# Recognition of D-alanine–D-alanine ligase by a minibinder

The surface covered by the binder comprised an exposed β-strand, a neighbouring helix and their adjoining loops on bacterial D-alanine–D-alanine ligase, an enzyme of cell wall synthesis.

Target sequence: MGKWTGKKVAVLYGGRSSEREVSLRTGAACADALRARGHDVTLVDVDAELPARLRELRVDVAFVALHGRWGEDGCVQGLLECMGIPYTGSGVTASAMGMDKTVSKAIFKALGLDVIEYRAFPPARAAEIDLRDLPFGVPCVVKPAGEGSSVGVQIVKDAARLADACREAARYKGDVVVERYVKGTEVNVAVLEGKALGAIEIAPANEFYDYAAKYTAGTTRYYYPARIPEAHASRVMAAAEAAHRGLGCSGVTRVDFIVAPDGTPFILEVNTLPGMTATSLVPKIAAGLGLAFPELCERILDGAALKA

Starting binder, 71 residues: LPDLSGDPKEAEDIVDEDAKGNQKYTFTFIYPSGRVVRLTVRDLAENPDPADMARLDEYYAIFYRMRQRVR

Modelled complex:
Amino acid sequence: MGKWTGKKVAVLYGGRSSEREVSLRTGAACADALRARGHDVTLVDVDAELPARLRELRVDVAFVALHGRWGEDGCVQGLLECMGIPYTGSGVTASAMGMDKTVSKAIFKALGLDVIEYRAFPPARAAEIDLRDLPFGVPCVVKPAGEGSSVGVQIVKDAARLADACREAARYKGDVVVERYVKGTEVNVAVLEGKALGAIEIAPANEFYDYAAKYTAGTTRYYYPARIPEAHASRVMAAAEAAHRGLGCSGVTRVDFIVAPDGTPFILEVNTLPGMTATSLVPKIAAGLGLAFPELCERILDGAALKA
Amino acid sequence: LPDLSGDPKEAEDIVDEDAKGNQKYTFTFIYPSGRVVRLTVRDLAENPDPADMARLDEYYAIFYRMRQRVR
């Protein structure tokens, strides 16, 4: 029996960010899962009328299934705090810090985690960025600081493409972040209430484009367990727990890494509202540990609280 | 279901995702004898058929149990 059985659960989904369609799928999947566990669930598509809707529905607890701006960055969390409605996932501070890559990287460094060398530039400078600004040169990864994991991300192998990549990233929220390219194994770790559930490897079907395939059209292969030594897997999972705890996260997070051949777990980011569709990574990791999707959703719901 | 008897020496979950986002799950169990058993769920889309989801849930339960038996 779940902590919120017999209470009014609102699954908050949709919203107005660029990730609306993923959020609609996440929310629908989570609502179905929670109903299968016997919860009283209403799906609420988030808009300006959210406070009135939550009061009219007499909501006891919110399951946050939003992605991207306003839903993943502390905005909706702050609204729910002010309304006194317990909610799932990370609170205001952790969400805001996790959503901003430059803020996150500063915290990761302070925690002693391995952070890839990078530079950050105001969007207004995008057209002026060149190799003189990048001591690590090309290949590099260009991404916006304030968007979700894959939004606006490009690998730049040719210096001639740098200006265009930076211009594209500048169209999105936050500074333009340029990172040194690190050759390694892409590994995502699911963390639930401070404990790493497991690590999954993301690889392109074509090894020539291992890192690039995540950010371009193509095929992808996922390996569970990841094809890295057990010592490296233990190390990356410990780093994920440290990042989750150090940002003050709660609920479920997905922590993204590049694991270098020597086992160095270079942290890329913490996702405080990871995708939770039937085909998303966190459910795959949980399923591999014998935690079925409805049970995963209920454990996330059980952790709902005001966090201030 | 194929014959899952015995303790495998390896258990793997490999998911292939195509350009449209459709996923194929392959659970492979390799036994000391050299016997290989595979369980597959194909063409799992973003809005999967409930029957496919039920089969995937069943196969993940099997995968979890088999991993506990890997040496």

All structures and outcomes described here came from computation, not measurement.

In the starting model, binder residues Asp13, Val15 and Glu17 in the first strand formed backbone hydrogen bonds with target Tyr224, Tyr222 and Thr220, respectively. The binder's second strand met target Lys284, while its helix covered target Tyr224 and the stretch from Ala287 to Gly290. Each variant was compared with the parent sequence, meaning the best design up to that point.

## Glutamate 12 to aspartate

With glutamate 12 changed to aspartate, predicted binding suffered greatly. Binder Glu12, in the first strand, had only grazed target Tyr224, yet the variant could not be placed reliably on the target. So slight a contact did not explain the loss.

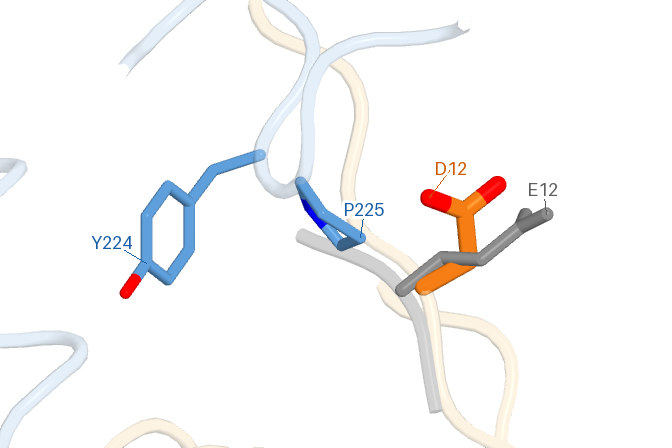
Glutamate 12 (gray) to aspartate (orange), overlaid on the parent's pose, with target Tyr224 and Pro225 in blue. These views use one predicted model apiece and draw its polar contacts as dashes; only those that persist from model to model count as bonds in the text.

## Valine 15 to tyrosine

Valine 15 to tyrosine appeared detrimental to modelled binding. Tyrosine kept valine's backbone bond to target Tyr222 and its packing against Tyr222 and Lys284. However, binder Glu17 stopped packing against target Tyr222, and binder Pro48 left target Ala278, suggesting that accommodating the ring disturbed the fit elsewhere.

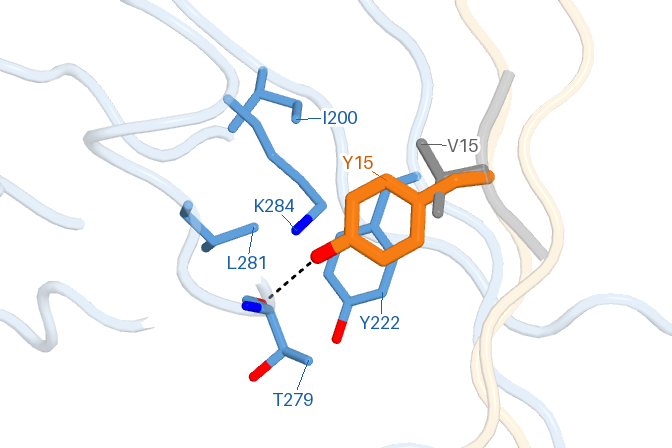
Valine 15 to tyrosine, with target Ile200, Tyr222, Thr279, Leu281 and Lys284.

## Valine 15 to leucine

Changing valine 15 to leucine sharply lowered predicted affinity. Valine had fitted against target Tyr222 and Lys284, whereas leucine gave no dependable complex. Both are hydrophobic, so shape probably mattered: valine branches at the β-carbon, which favors a strand conformation, while leucine branches farther out.

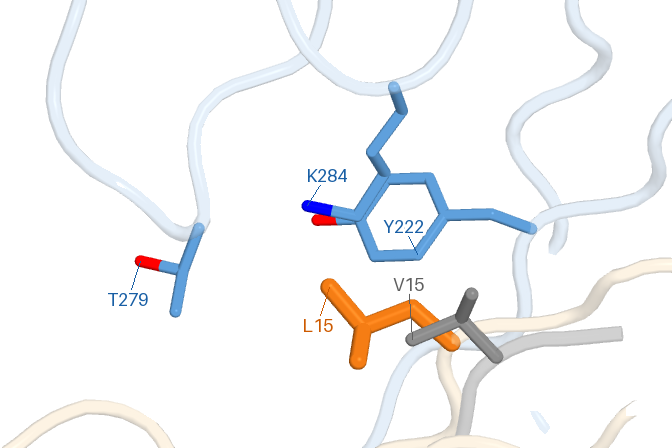
Valine 15 to leucine, overlaid on the parent's pose beside target Tyr222, Thr279 and Lys284.

## Phenylalanine 63 to threonine

Relative to the parent sequence, phenylalanine 63 to threonine made a far poorer predicted binder. The ring had extended from the binder's helix onto target Tyr224 and Gly288; without it, the binder's placement was uncertain. Threonine was probably too small to cover this patch of aromatic ring and exposed backbone.

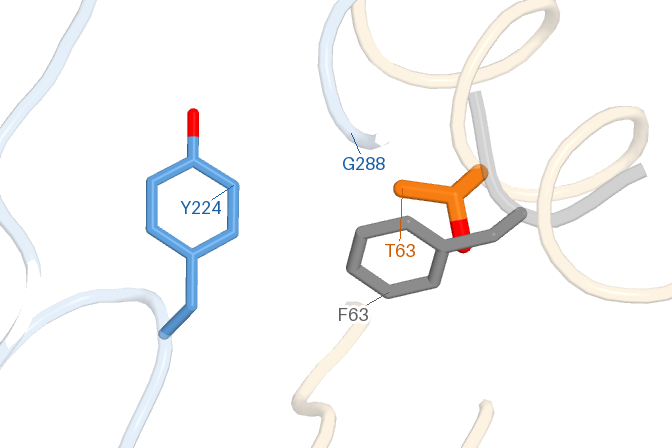
Phenylalanine 63 to threonine, with target Tyr224 and Gly288.

## Tyrosine 25 to phenylalanine

Set against the parent sequence, the tyrosine 25 to phenylalanine variant was greatly inferior in computed binding. Binder Tyr25, in the second strand, had both lain against target Lys284 and hydrogen-bonded to it. Removing only the hydroxyl left no convincing bound arrangement, implying that the ring alone was insufficient.

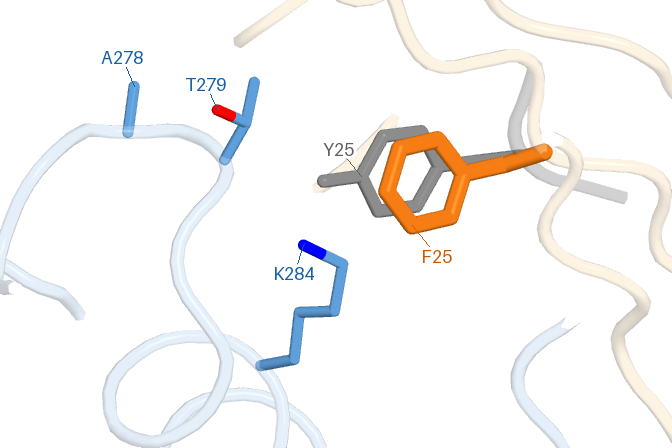
Tyrosine 25 to phenylalanine, superimposed on the parent's pose near target Ala278, Thr279 and Lys284.

## Arginine 67 to asparagine

On mutation of arginine 67 to asparagine, predicted binding suffered severely. Arg67, on the binder's helix, had rested against target Tyr224, but the variant had no well-defined position. The shorter asparagine may have lacked the reach to meet the target.

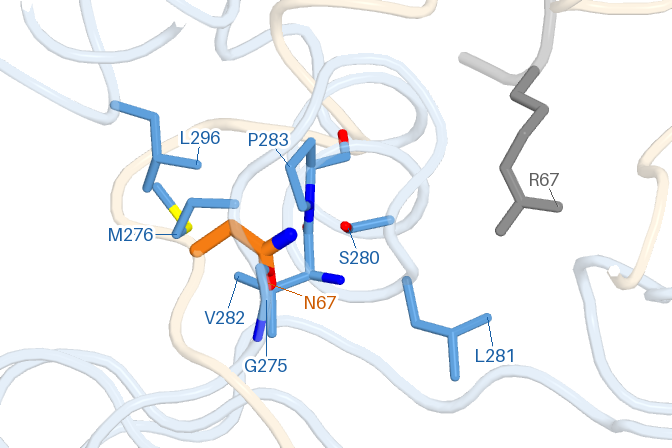
Arginine 67 to asparagine, overlaid on the parent's pose, with target residues including Met276, Leu281 and Pro283.

## Aspartate 16 to asparagine

Aspartate 16 to asparagine appeared highly detrimental to computed binding. Asp16, in the binder's first strand, had formed a salt bridge with target Arg221, and the neutral amide yielded no reliable complex. Since size hardly changed, the missing charge was the likely cause.

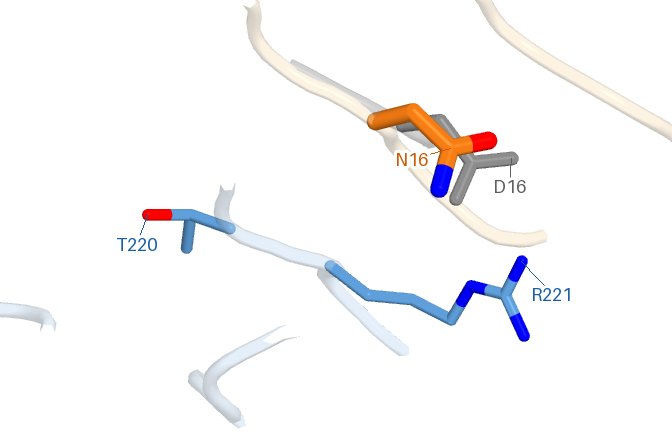
Aspartate 16 to asparagine, superimposed on the parent's pose beside target Thr220 and Arg221.

## Tyrosine 64 to serine

The effect of tyrosine 64 to serine was a steep fall in expected affinity. From the binder's helix, tyrosine had covered target Leu289 and Gly290, where the target helix ends. The variant could not be positioned with confidence, plausibly because serine offered leucine little nonpolar surface.

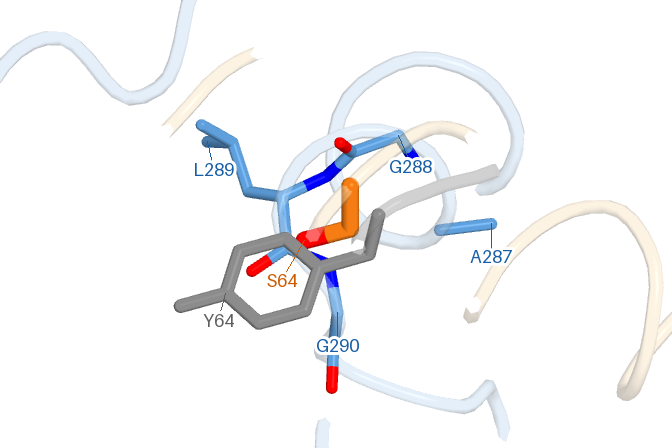
Tyrosine 64 to serine, overlaid on the parent's pose, with target Ala287 through Gly290.

## Alanine 19 to threonine

Compared with the parent sequence, alanine 19 to threonine gave a much poorer modelled binder. Ala19, in a binder loop, had merely brushed target Gly218 and Thr219, yet no trustworthy complex emerged with threonine. The contacts offered no clear reason. The starting design remained the parent sequence.

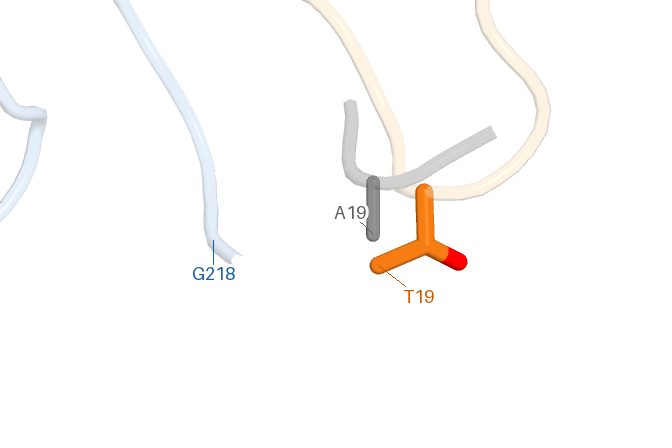
Alanine 19 to threonine, superimposed on the parent's pose near target Gly218.

## Aspartate 43 to isoleucine

When the aspartate 43 to isoleucine variant was set against the parent sequence, its predicted binding was superior. Asp43, in the binder's third strand, had made no persistent target contact. Isoleucine packed against target Thr279, whose methyl group suits a nonpolar partner, and this apparently outweighed the loss of contact between binder Pro48 and target Ala278. The mutation was carried forward.

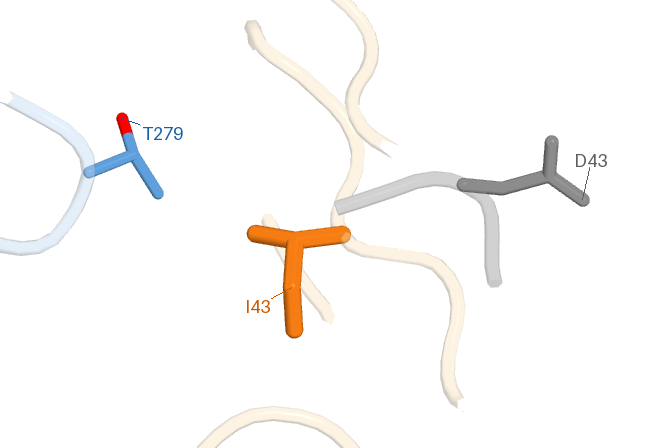
Aspartate 43 to isoleucine, with target Thr279.

## Aspartate 13 to isoleucine

With aspartate 13 changed to isoleucine, computed binding improved. Both residues made a backbone hydrogen bond with target Tyr224 and lay against it, so no new partner accounted for the gain. Isoleucine may have better suited both the aromatic surface and the binder's strand conformation. Ile13 joined Ile43 in the parent sequence.

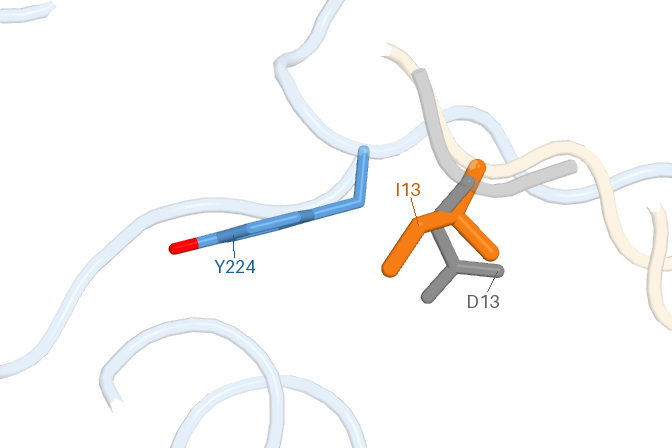
Aspartate 13 to isoleucine, with target Tyr224.

## Glutamate 12 to tyrosine

Glutamate 12 to tyrosine appeared largely inconsequential for predicted binding and was not retained. Either side chain only skimmed target Tyr224 and Pro225. This tolerance suggested that the charge was dispensable, and left the earlier loss with aspartate unexplained.

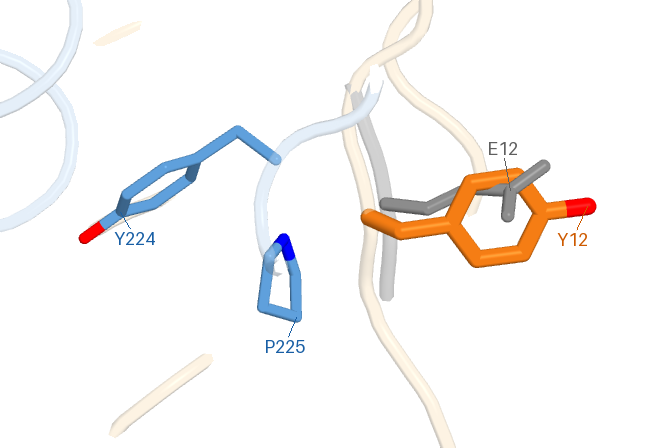
Glutamate 12 to tyrosine, with target Tyr224 and Pro225.

## Tyrosine 25 to asparagine

Mutating tyrosine 25 to asparagine greatly lowered modelled affinity. Asparagine still hydrogen-bonded to target Lys284 but no longer packed against it. Together with the phenylalanine variant, this suggested that the position needed both a polar group for lysine's amino group and a broad surface for its hydrocarbon chain.

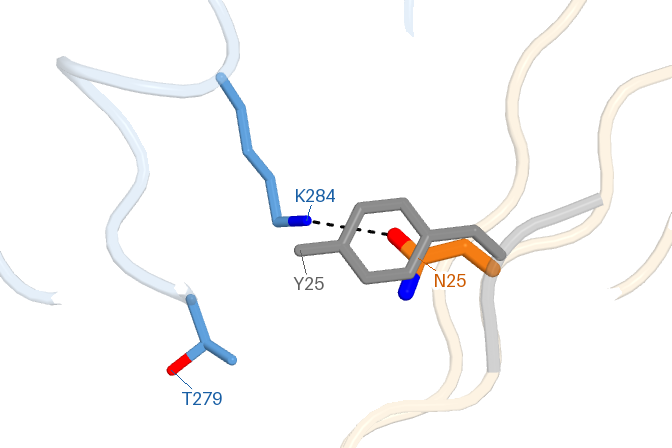
Tyrosine 25 to asparagine, with target Thr279 and Lys284.

## Valine 15 to glutamate

Relative to the parent sequence, valine 15 to glutamate produced a far weaker predicted binder. Valine's seat against target Tyr222 and Lys284 gave way to an uncertain placement. Any attraction to the lysine presumably failed to repay the cost of putting a flexible, charged side chain in a packing site.

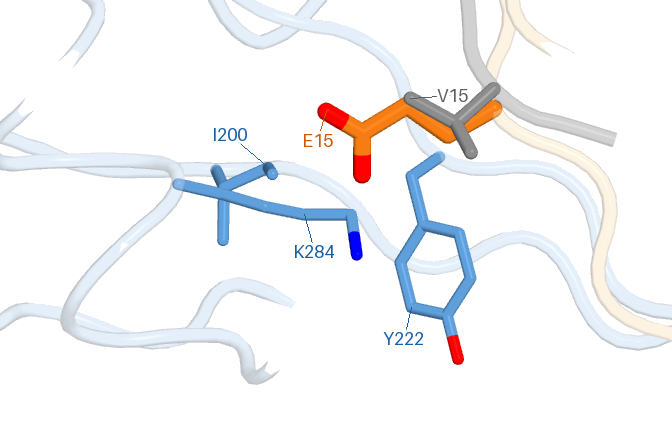
Valine 15 to glutamate, overlaid on the parent's pose beside target Ile200, Tyr222 and Lys284.

## Arginine 67 to phenylalanine

Judged against the parent sequence, the arginine 67 to phenylalanine variant was inferior in computed binding. In this parent, arginine rested on target Pro225, whereas phenylalanine only grazed target Gly288, again suggesting a need for reach.

Elsewhere, binder Gln23 and Met53 gained packing with target Thr279 and Ala278, respectively, and binder Tyr60 hydrogen-bonded to the backbone of target Lys284. Binder Tyr25, however, lost its hydrogen bond to that lysine. The new contacts apparently did not offset the losses.

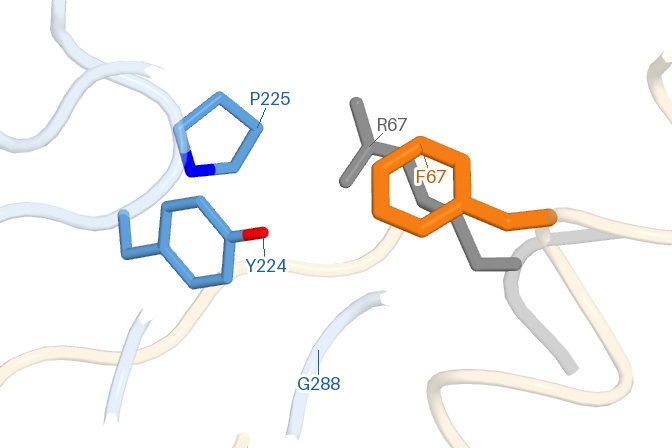
Arginine 67 to phenylalanine, with target Tyr224, Pro225 and Gly288.

## Valine 15 to isoleucine

In the case of valine 15 to isoleucine, predicted binding was essentially unaffected, and valine was kept. Isoleucine preserved the backbone bond to target Tyr222 and the packing against Tyr222 and Lys284. Unlike tyrosine, leucine and glutamate, it shares valine's β-branching, which supported a preference for that shape.

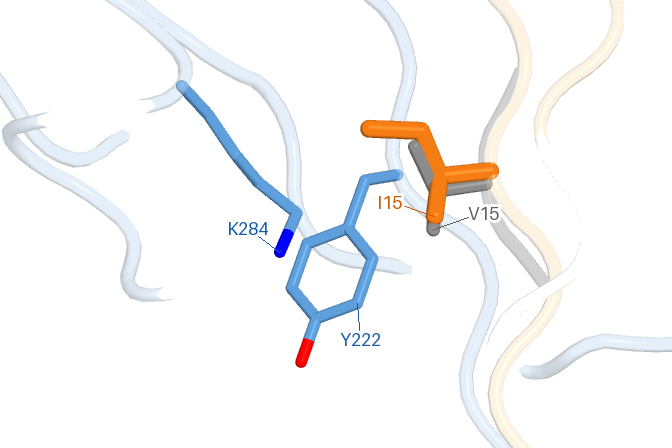
Valine 15 to isoleucine, with target Tyr222 and Lys284.

## Glutamine 23 to isoleucine

Glutamine 23 to isoleucine appeared strongly detrimental to modelled binding. This second-strand residue exchanged a hydrogen bond to target Lys284 for packing against target Thr279. Binder Tyr25 also lost its bond to the lysine, and binder Glu17 its packing against target Tyr222. Glutamine therefore seemed to support a polar network that nonpolar contact could not replace.

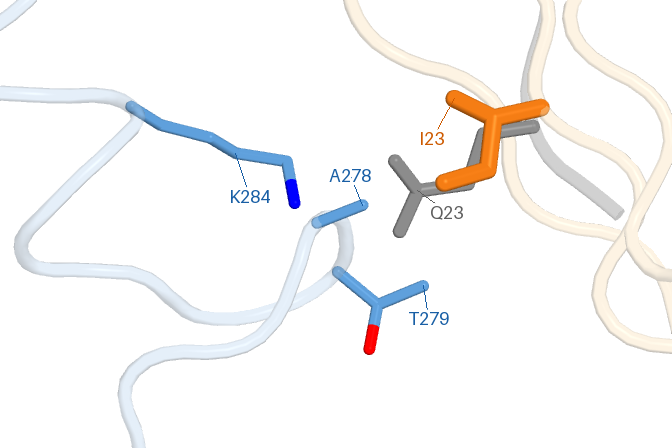
Glutamine 23 to isoleucine, with target Ala278, Thr279 and Lys284.

## The resulting design

The best design combined aspartate 43 to isoleucine with aspartate 13 to isoleucine. Its predicted binding was far better than that of the starting design, and its interface was modelled with confidence.

Final sequence: LPDLSGDPKEAEIIVDEDAKGNQKYTFTFIYPSGRVVRLTVRILAENPDPADMARLDEYYAIFYRMRQRVR

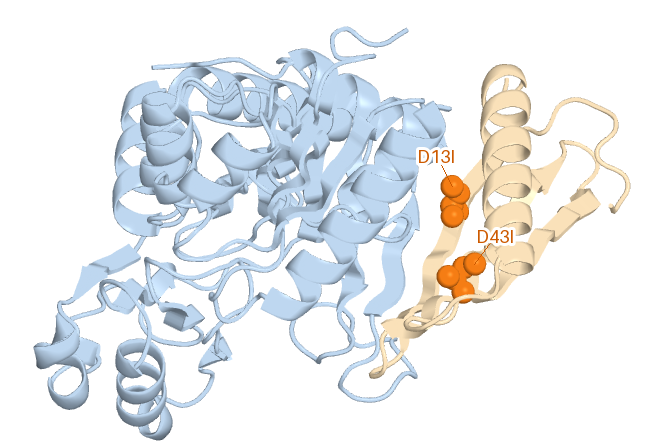
The final complex, with the target pale blue, the binder pale orange and the side chains of binder Ile13 and Ile43 as orange spheres.

## What the target favored

The predictions favored a binder strand paired through positions 13, 15 and 17 with the backbone of target Tyr224, Tyr222 and Thr220. Along it, they preferred isoleucine at 13, a β-branched hydrophobic residue at 15, and a negatively charged aspartate at 16 facing target Arg221. Target Lys284 was best served by the amide of binder Gln23 together with the ring and hydroxyl of binder Tyr25, while target Thr279 suited a nonpolar side chain at binder position 43. On the binder's helix, the models favored aromatic rings at 63 and 64, covering target Tyr224 and Gly288 to Gly290, and the long arginine at 67.

The predictions argued against shrinking those helix residues, placing phenylalanine at 67, neutralizing position 16, using leucine, tyrosine or glutamate at 15, or sacrificing hydrogen bonds to target Lys284. Aspartate at binder position 12 and threonine at 19 were also strongly disfavored, although both positions lay at the margin of the interface.